The target is a SleB domain-containing cell wall hydrolase from Rhodobacterales, or possibly one domain of that protein.

Target sequence: MRPLNRPNFQWKCLAEALYFEARGEPVEGQFAVAEVILNRVKSEEFPDSICGVINQGTGRKHACQFSYTCDGKLERVSNLVSYDQMVRIAGVMIDGVSPPLTAGATYYHATSVWPSWARGFENTVTIGAHKFYKPVKKVVKK

The starting binder is a 65-residue minibinder: QPSKKERKALQKKYIAEIRKMIEEGIFKNFPEVDEVFEEFAKGKLTREEFLQTLIKVYDVYKENQ

The predicted pose of the binder on its target:
């Protein structure tokens, strides 16, 4: 794989995820979505890199964690002002100077839906149009 | 859906976590970020103002590297 001449590849992955997943959210929601991605990087249940977390499932049929990664389109950024903001938020998050917002959440969903997995998870906070969750600690094996 | 009591408890937890970051010296080489965190911890900024200010301060920092 060829090294990039540009800023960190992981930074670009995070900024794109924020653009497609959170650009219409309040700034707290944008930070919170980024925090979930970084919490996943730290978790053994997920890939250990930002790009890995974001692209999880793209090599498996019907398994994409972030749908824009599988919709067959590259670089559909049409709002450069929003994108520049996501780039800045991604930088803050990667450099570790962000406040904690989600109490360790590793999952989220839009408030407009009710996914079945949410019943087995702890709702930690609601920010903007998203509810944030972490797994309930269990005694039994996974 | 959190109650007023639950929102106050959550805000208190935010402040405690933020003071821990300050105490750990995470911002010692970045005094402008430290100041933004201190202003928020004193209650002088809303969460939105805090986050927007943090983005601006970070942007200036990166321009100067």
């Amino acid at each position: 794989m060829r090294p990039l001449n540009r800023p960190n590849f992981q930074w670009k992955c995070l900024a794109e995820a924020l653009y497609f997943e959170a650009r219409g959210e309040p700034v707290e929601g944008q930070f919170a979505v980024a925090e979930v991605i970084l919490n996943r990087v730290k978790s053994e249940e997920f890939p250990d890199s930002i790009c890995g977390v974001i692209n999880q499932g793209t090599g498996r049929k019907h398994a994409c964690q972030f749908s824009y990664t599988c919709d067959g389109k590259l670089e559909r950024v049409s709002n450069l002002v929003s994108y520049d903001q996501m780039v800045r938020i991604a930088g803050v998050m990667i450099d570790g100077v962000s406040p904690p917002l989600t109490a360790g959440a590793t999952y989220y969903h839009a408030t407009s839906v009710w996914p079945s997995w949410a019943r087995g998870f702890e709702n930690t906070v609601t920010i903007g149009a998203h509810k944030f969750y972490k797994p309930v600690k269990k005694v039994v094996k996974k | 859906q959190p109650s007023k009591k639950e929102r106050k408890a959550l805000q208190k937890k935010y402040i405690a976590e933020i003071r821990k970051m300050i105490e750990e010296g995470i911002f010692k080489n970045f005094p402008e970020v430290d100041e933004v965190f201190e202003e928020f911890a004193k209650g002088k900024l809303t969460r939105e103002e805090f986050l927007q200010t943090l983005i601006k301060v970070y942007d200036v920092y990166k321009e100067n590297q």

The site on the target has a helical part, including Val27, Glu28, Phe31, Arg88, Ile89, Val92 and Asp95, and a loop running from Val97 to Leu101. The binder lays helix 3 mainly against the helical part, while helix 1 and the loop after it meet the target's loop.

All structures and outcomes here are computed predictions about the interface, and none is measured. Each trial makes replacements in the parent, the best binder so far, which stays in place unless a successor is named.

## Trial 1: E17Y/E48D

In the binder, Glu17 of helix 1 lies against the target's Pro100, and Glu48 of helix 3 against its Val27. If the binder undergoes E17Y/E48D, its complex with the target is predicted to form less readily.

The variant cannot be placed reliably. Aspartate has less reach than glutamate and is a poorer helix former, which may matter, but the two replacements cannot be judged separately.

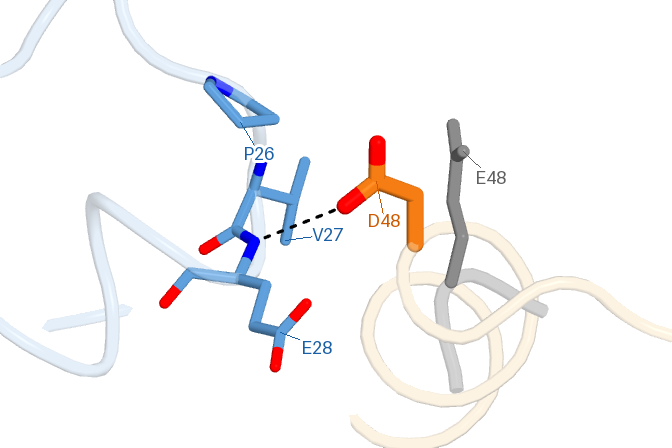
E48D is shown near the target's Pro26, Val27 and Glu28, with the old side chain gray, the new one orange and target residues blue. Here and below, any dashes link polar atoms that lie close in one sampled model; the description keeps to bonds found in a majority of the models.

## Trial 2: F37Q

Phe37, in binder helix 2, only grazes the target's Val97. Given F37Q, the model would expect binding that is greatly diminished.

No dependable pose emerges. So marginal a contact hardly explains the loss; more likely, the ring supports the binder's own hydrophobic core, where polar glutamine would fit poorly.

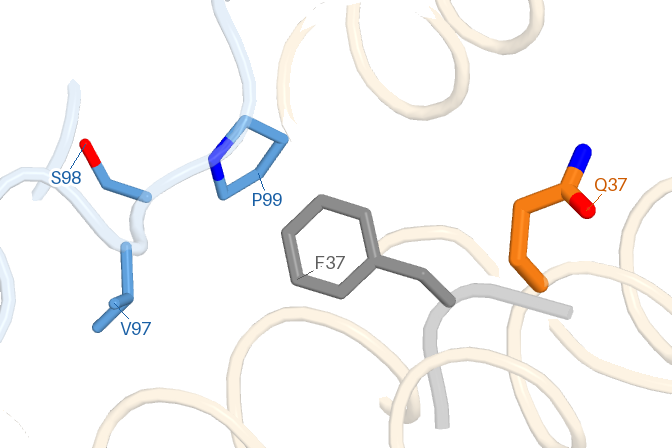
F37Q is overlaid on the parent's pose beside the target's Val97, Ser98 and Pro99.

## Trial 3: F50Y/L54V

On binder helix 3, Phe50 rests on the target's Pro99 and Leu54 on its Val92. Per the model, F50Y/L54V probably leaves affinity about the same.

Tyr50 just brushes Pro99, and Val54 just reaches Val92 and Val97. Meanwhile the binder's Tyr14 gains contact with the target's Pro100, and its Arg47 and Leu51 with Leu101. These gains may offset the looser packing.

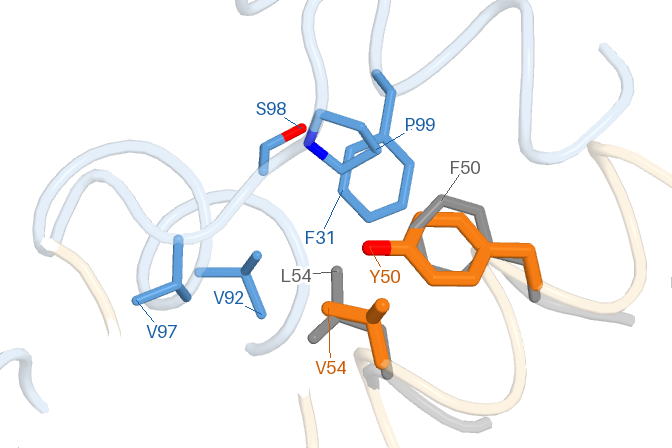
F50Y/L54V is shown with the target's Phe31, Val92, Val97 and Pro99.

## Trial 4: L51K

Leu51 of binder helix 3 nestles against the target's Val27, Glu28 and Phe31. The L51K variant is predicted to bind far less strongly than the parent.

Its position on the target is uncertain. Lysine might seem a partner for Glu28, but the cost of burying a charge beside valine and phenylalanine probably outweighs any attraction.

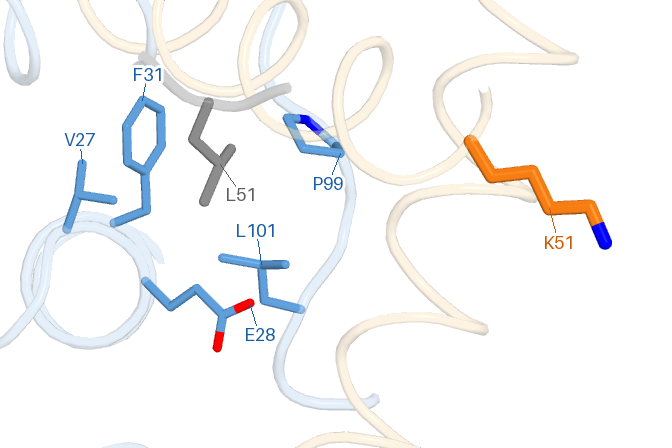
L51K is overlaid on the parent's pose near the target's Val27, Glu28 and Phe31.

## Trial 5: F50I

This replacement exchanges the binder ring that meets the target's Pro99 for a branched aliphatic group. With F50I, the complex is expected to form much less readily.

The model finds no convincing arrangement. Since tyrosine was tolerated here alongside L54V, the position seems to need an aromatic ring, whether for the proline or for the binder's own core.

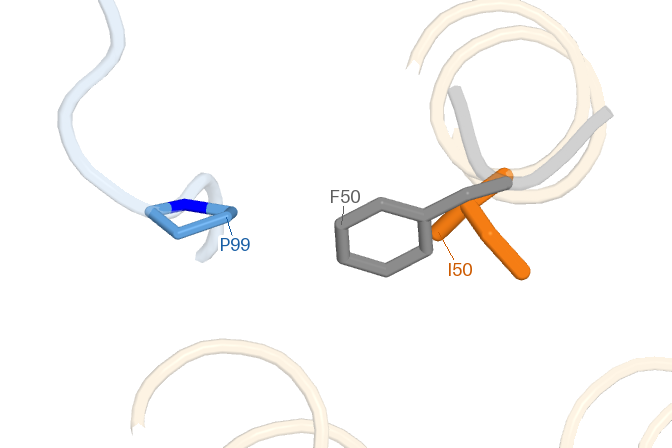
F50I is shown beside the target's Pro99.

## Trial 6: F27K

Phe27, in the loop after binder helix 1, covers the target's Val97. Given F27K, the model would expect diminished binding.

The pose is unresolved. Valine offers nothing to a charged amine, so lysine is plausibly a poor substitute for a nonpolar cover.

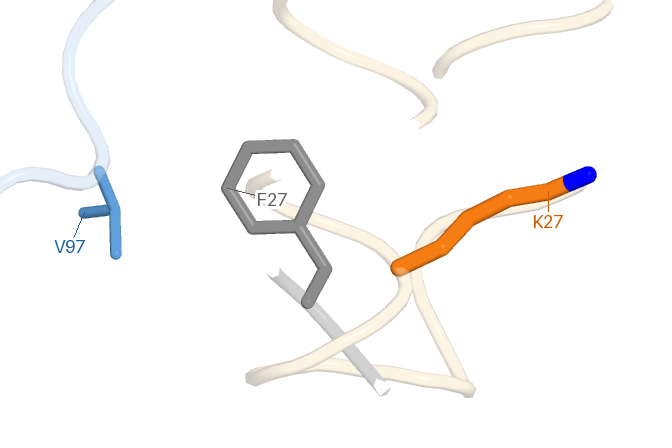
F27K is shown beside the target's Val97.

## Trial 7: E17W

The binder's Glu17, which touches the target's Pro100, becomes a large aromatic residue. Per the model, E17W probably does little to alter affinity.

Trp17 spreads along the target's loop from Val97 to Pro100, but the binder shifts. Its Ile18 leaves Pro99, Leu54 leaves Val92, and Tyr58 loses a hydrogen bond to the Gly91 backbone. The added surface appears to be paid for elsewhere.

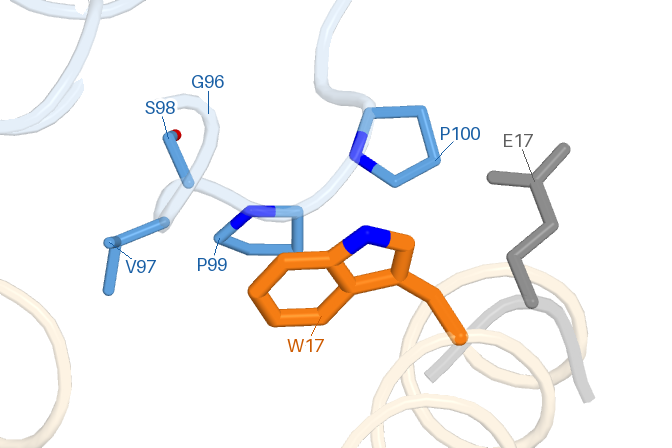
E17W is shown along the target's loop from Gly96 to Pro100.

## Trial 8: F27I/K44Y

The binder's Phe27 contacts the target's Val97, while Lys44, in the loop before helix 3, has no lasting contact with the target. The F27I/K44Y variant is predicted to bind far more strongly and becomes the parent.

Ile27 still meets Val97, and Tyr44 stays clear. The binder's Tyr14 trades packing on the target's Leu101 for a hydrogen bond to the Pro100 backbone, Arg47 reaches Leu101, and Gln52 hydrogen-bonds to Gln85. Leu54 leaves Val92, and Tyr58 releases the Gly91 backbone.

A smaller nonpolar residue at 27 may let the binder settle better against the loop, but neither replacement is tested alone, so the credit belongs to the pair.

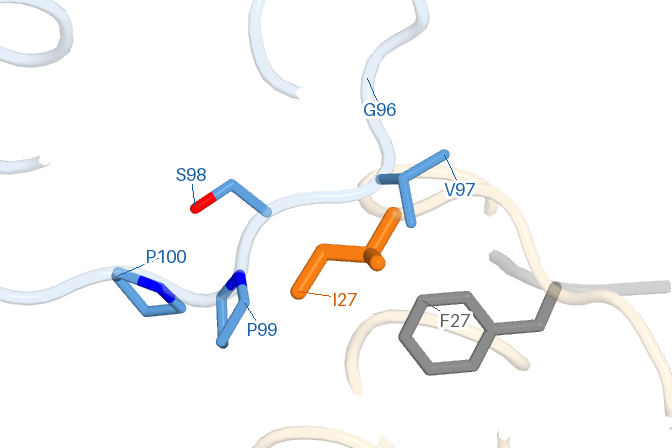
F27I is shown by the target's Gly96 to Pro100, with the earlier binder overlaid on the variant's pose.

## Trial 9: D34Q/V36T

Asp34 and Val36 lie in binder helix 2, and neither touches the target consistently. If the binder undergoes D34Q/V36T, the complex is predicted to form about as readily.

The new residues also stay off the target. The binder's Glu48 gains contact with the target's Pro26 and a hydrogen bond to the Glu28 backbone, but approaches that residue's like charge. Leu51 loses Val27, and Gln52 loses Gln85. These changes may roughly cancel.

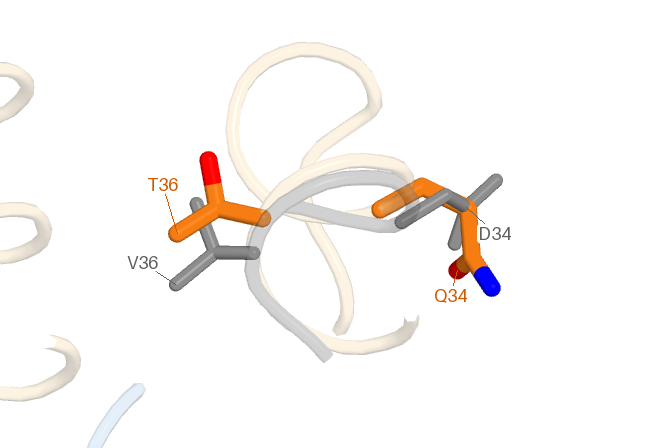
D34Q/V36T is shown, with no target residue close enough to draw.

## Trial 10: D34Q/V60I

Like Asp34, Val60 in binder helix 3 has no regular partner on the target. Given D34Q/V60I, the model would expect diminished binding.

Neither new side chain engages the target. The binder's Met21 gains packing on the target's Ser98 and Pro99, while Tyr14 returns to Leu101 and gives up its hydrogen bond to Pro100. That bond may be worth more than the added packing.

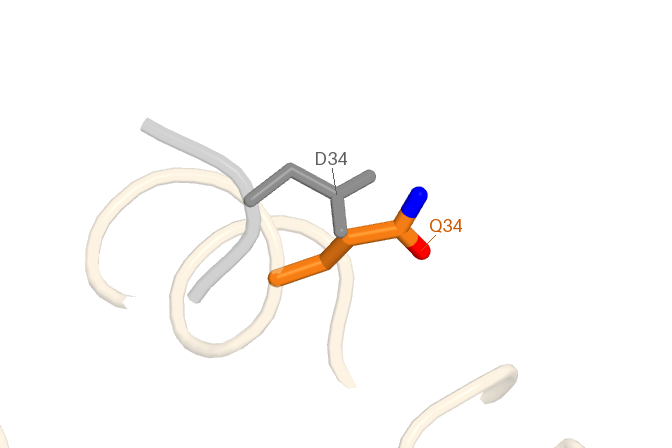
D34Q is shown, with no target residue nearby.

## Trial 11: D34Q

Here the binder's Asp34, away from the interface, is replaced alone. Per the model, D34Q probably lowers affinity.

Gln34 remains out of contact, yet the pose moves. The binder's Leu10, Tyr14 and Glu17 pick up the target's Val125, Leu101 and Pro100, respectively, and the Tyr14 hydrogen bond disappears again. This suggests that D34Q could account for the preceding result without V60I.

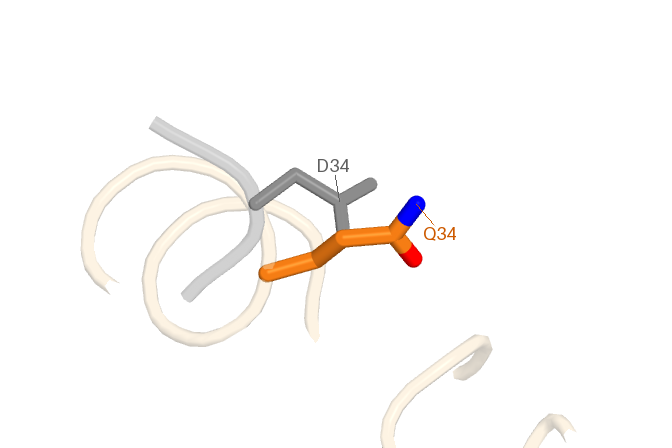
D34Q is shown, with no target residue within drawing range.

## Trial 12: V36T

This replacement puts a hydroxyl in place of a methyl on the binder's Val36, which has no stable target contact. The V36T variant is predicted to bind far less strongly than the parent.

Thr36 stays off the target. As in trial 9, the binder's Glu48 gains the target's Pro26 and the Glu28 backbone, while Leu51 loses Val27. The contacts do not explain why D34Q and V36T are each unfavorable yet neutral together. Predicted effects need not add up.

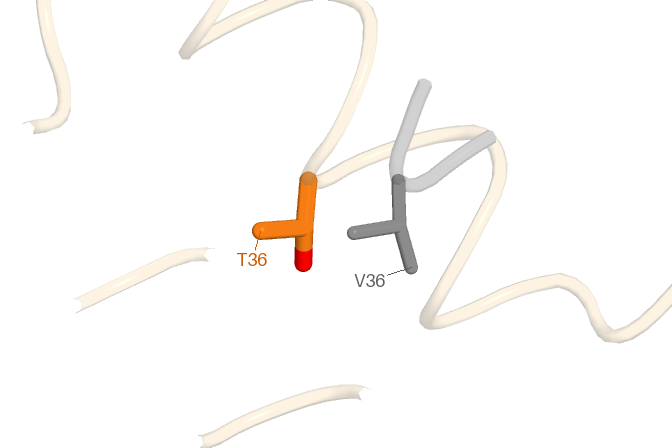
V36T is shown, with no target residue close enough to include.

## Trial 13: I55E/K56R

On binder helix 3, Ile55 fits against the target's Phe31, Arg88 and Ile89, while Lys56 skims Arg88. With I55E/K56R, the complex is expected to form much less readily.

No trustworthy pose is obtained. A carboxylate in this largely nonpolar pocket is the likelier cause, even with Arg88 nearby, although the milder K56R cannot be excluded.

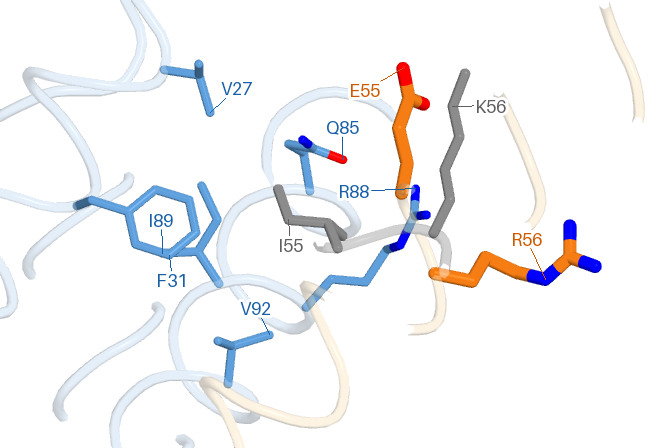
I55E/K56R is overlaid on the parent's pose near the target's Phe31, Arg88 and Ile89.

## Trial 14: Y58N

Tyr58 of binder helix 3 lies across the target's Gly91, Val92, Asp95 and Val97 and hydrogen-bonds to Asp95. Given Y58N, the model would expect essentially unaltered binding.

Asn58 keeps only Val92, while the binder's Val33 gains contact with Val97, perhaps compensating. A residue with an extensive footprint is not necessarily indispensable.

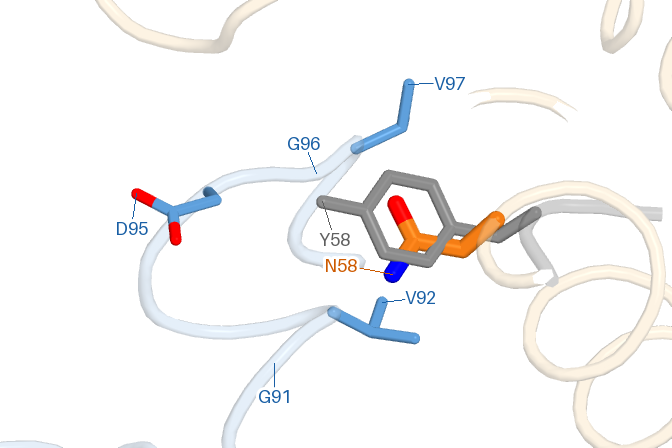
Y58N is shown with the target's Gly91, Val92, Asp95 and Val97.

## Trial 15: I55Y/D59Q

The binder's Ile55 occupies the pocket formed by the target's Phe31, Arg88 and Ile89, and its Asp59 makes a salt bridge with Arg88. Per the model, I55Y/D59Q probably lowers affinity sharply.

The docking is too uncertain to yield contacts. Tyrosine may crowd the pocket, and neutral glutamine cannot form a salt bridge; either or both could be responsible.

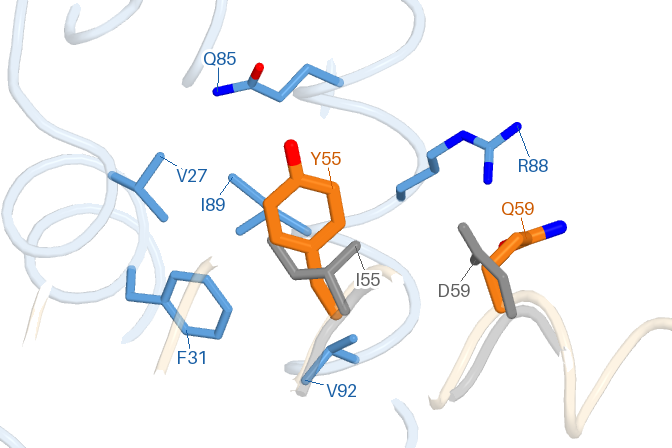
I55Y/D59Q is shown near the target's Phe31, Arg88 and Ile89.

## Trial 16: F50I

The binder's Phe50, still against the target's Pro99, is now replaced in the parent carrying F27I/K44Y. This F50I variant is predicted to bind far less strongly.

Again the model cannot settle on a pose. The same result in two backgrounds strengthens the inference that a flat aromatic side chain matters here.

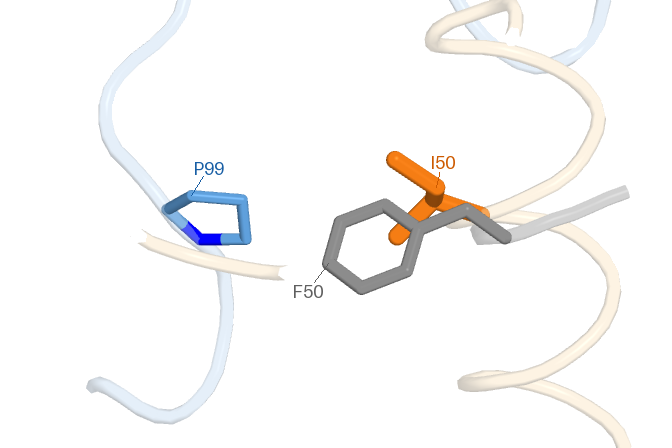
F50I is shown next to the target's Pro99.

## Trial 17: E35K

Glu35, in binder helix 2, makes no persistent contact with the target. If the binder undergoes E35K, the complex is predicted to form more readily, and this variant becomes the parent.

Lys35 also stays off the target, and unchanged contacts leave the gain unexplained. One possibility is that a positive charge eases repulsion among the binder's nearby Glu32, Asp34, Glu38 and Glu39, steadying the helix.

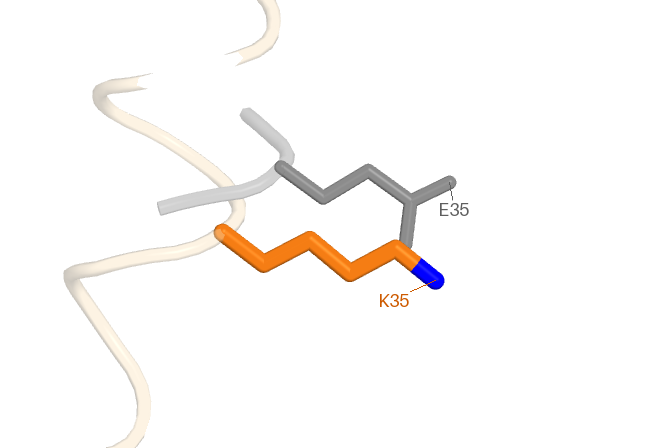
E35K is shown, with no target residue near enough to draw.

## Trial 18: L54V/Y58F

In this parent, the binder's Leu54 rests on the target's Pro99, and Tyr58 contacts Val92 and Asp95, hydrogen-bonding to the latter. Given L54V/Y58F, the model would expect greatly diminished binding.

Val54 meets Val92 instead, and Phe58 lies on Gly91 and Val92. The binder shifts, pulling its Tyr14 and Met21 off the target's Pro100 and breaking the backbone hydrogen bond.

L54V was tolerated alongside F50Y, and Y58N lost the Asp95 bond without evident cost. The combination in this background, and the resulting shift, is therefore a likelier explanation than the missing hydroxyl alone.

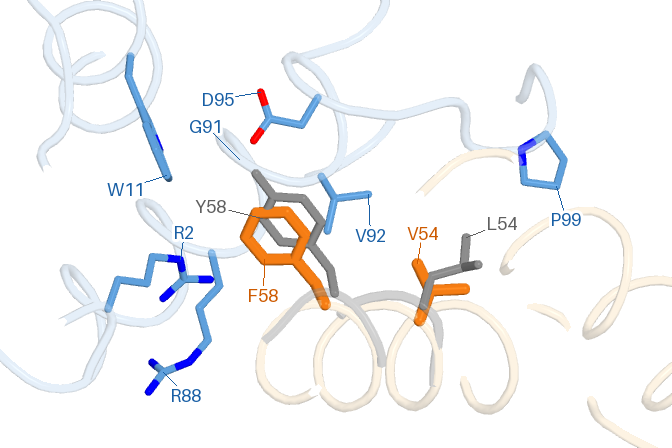
L54V/Y58F is shown with the target's Gly91, Val92, Asp95 and Pro99.

## What the target wants

The best design overall carries F27I/E35K/K44Y. Its interface is modelled with confidence, and it is predicted to bind far more strongly than the starting binder.

Final sequence: QPSKKERKALQKKYIAEIRKMIEEGIIKNFPEVDKVFEEFAKGYLTREEFLQTLIKVYDVYKENQ

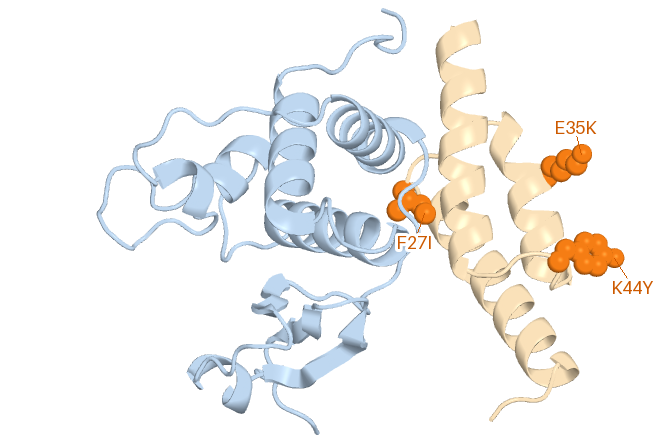
The final complex has the target in pale blue, the binder in pale orange and the side chains that differ from the start as orange spheres.

The predictions favor a nonpolar center on binder helix 3: Leu51 against the target's Val27 and Phe31, and Ile55 against Phe31 and Ile89. Salt bridges flank it, from the binder's Arg47 to Glu28 and from Asp59 to Arg88, though neither is tested alone. The binder's Tyr58 meets Val92 and Asp95, but asparagine also serves there.

Along the target's loop, the predictions favor nonpolar cover for Val97, supplied by the binder's Ile27 and Phe30, and an aromatic residue at 50 joining Ile18 and Leu54 at Pro99. The binder's Tyr14 and Met21 hold Pro100, and loss of the Tyr14 hydrogen bond repeatedly accompanies weaker predicted binding.

Away from the interface, the predictions favor Lys35, Tyr44 in company with Ile27, and retention of Asp34, Val36 and Phe37. They argue against lysine at binder positions 27 or 51, isoleucine at 50, the L54V/Y58F pair and, less certainly, charge or extra bulk at 55.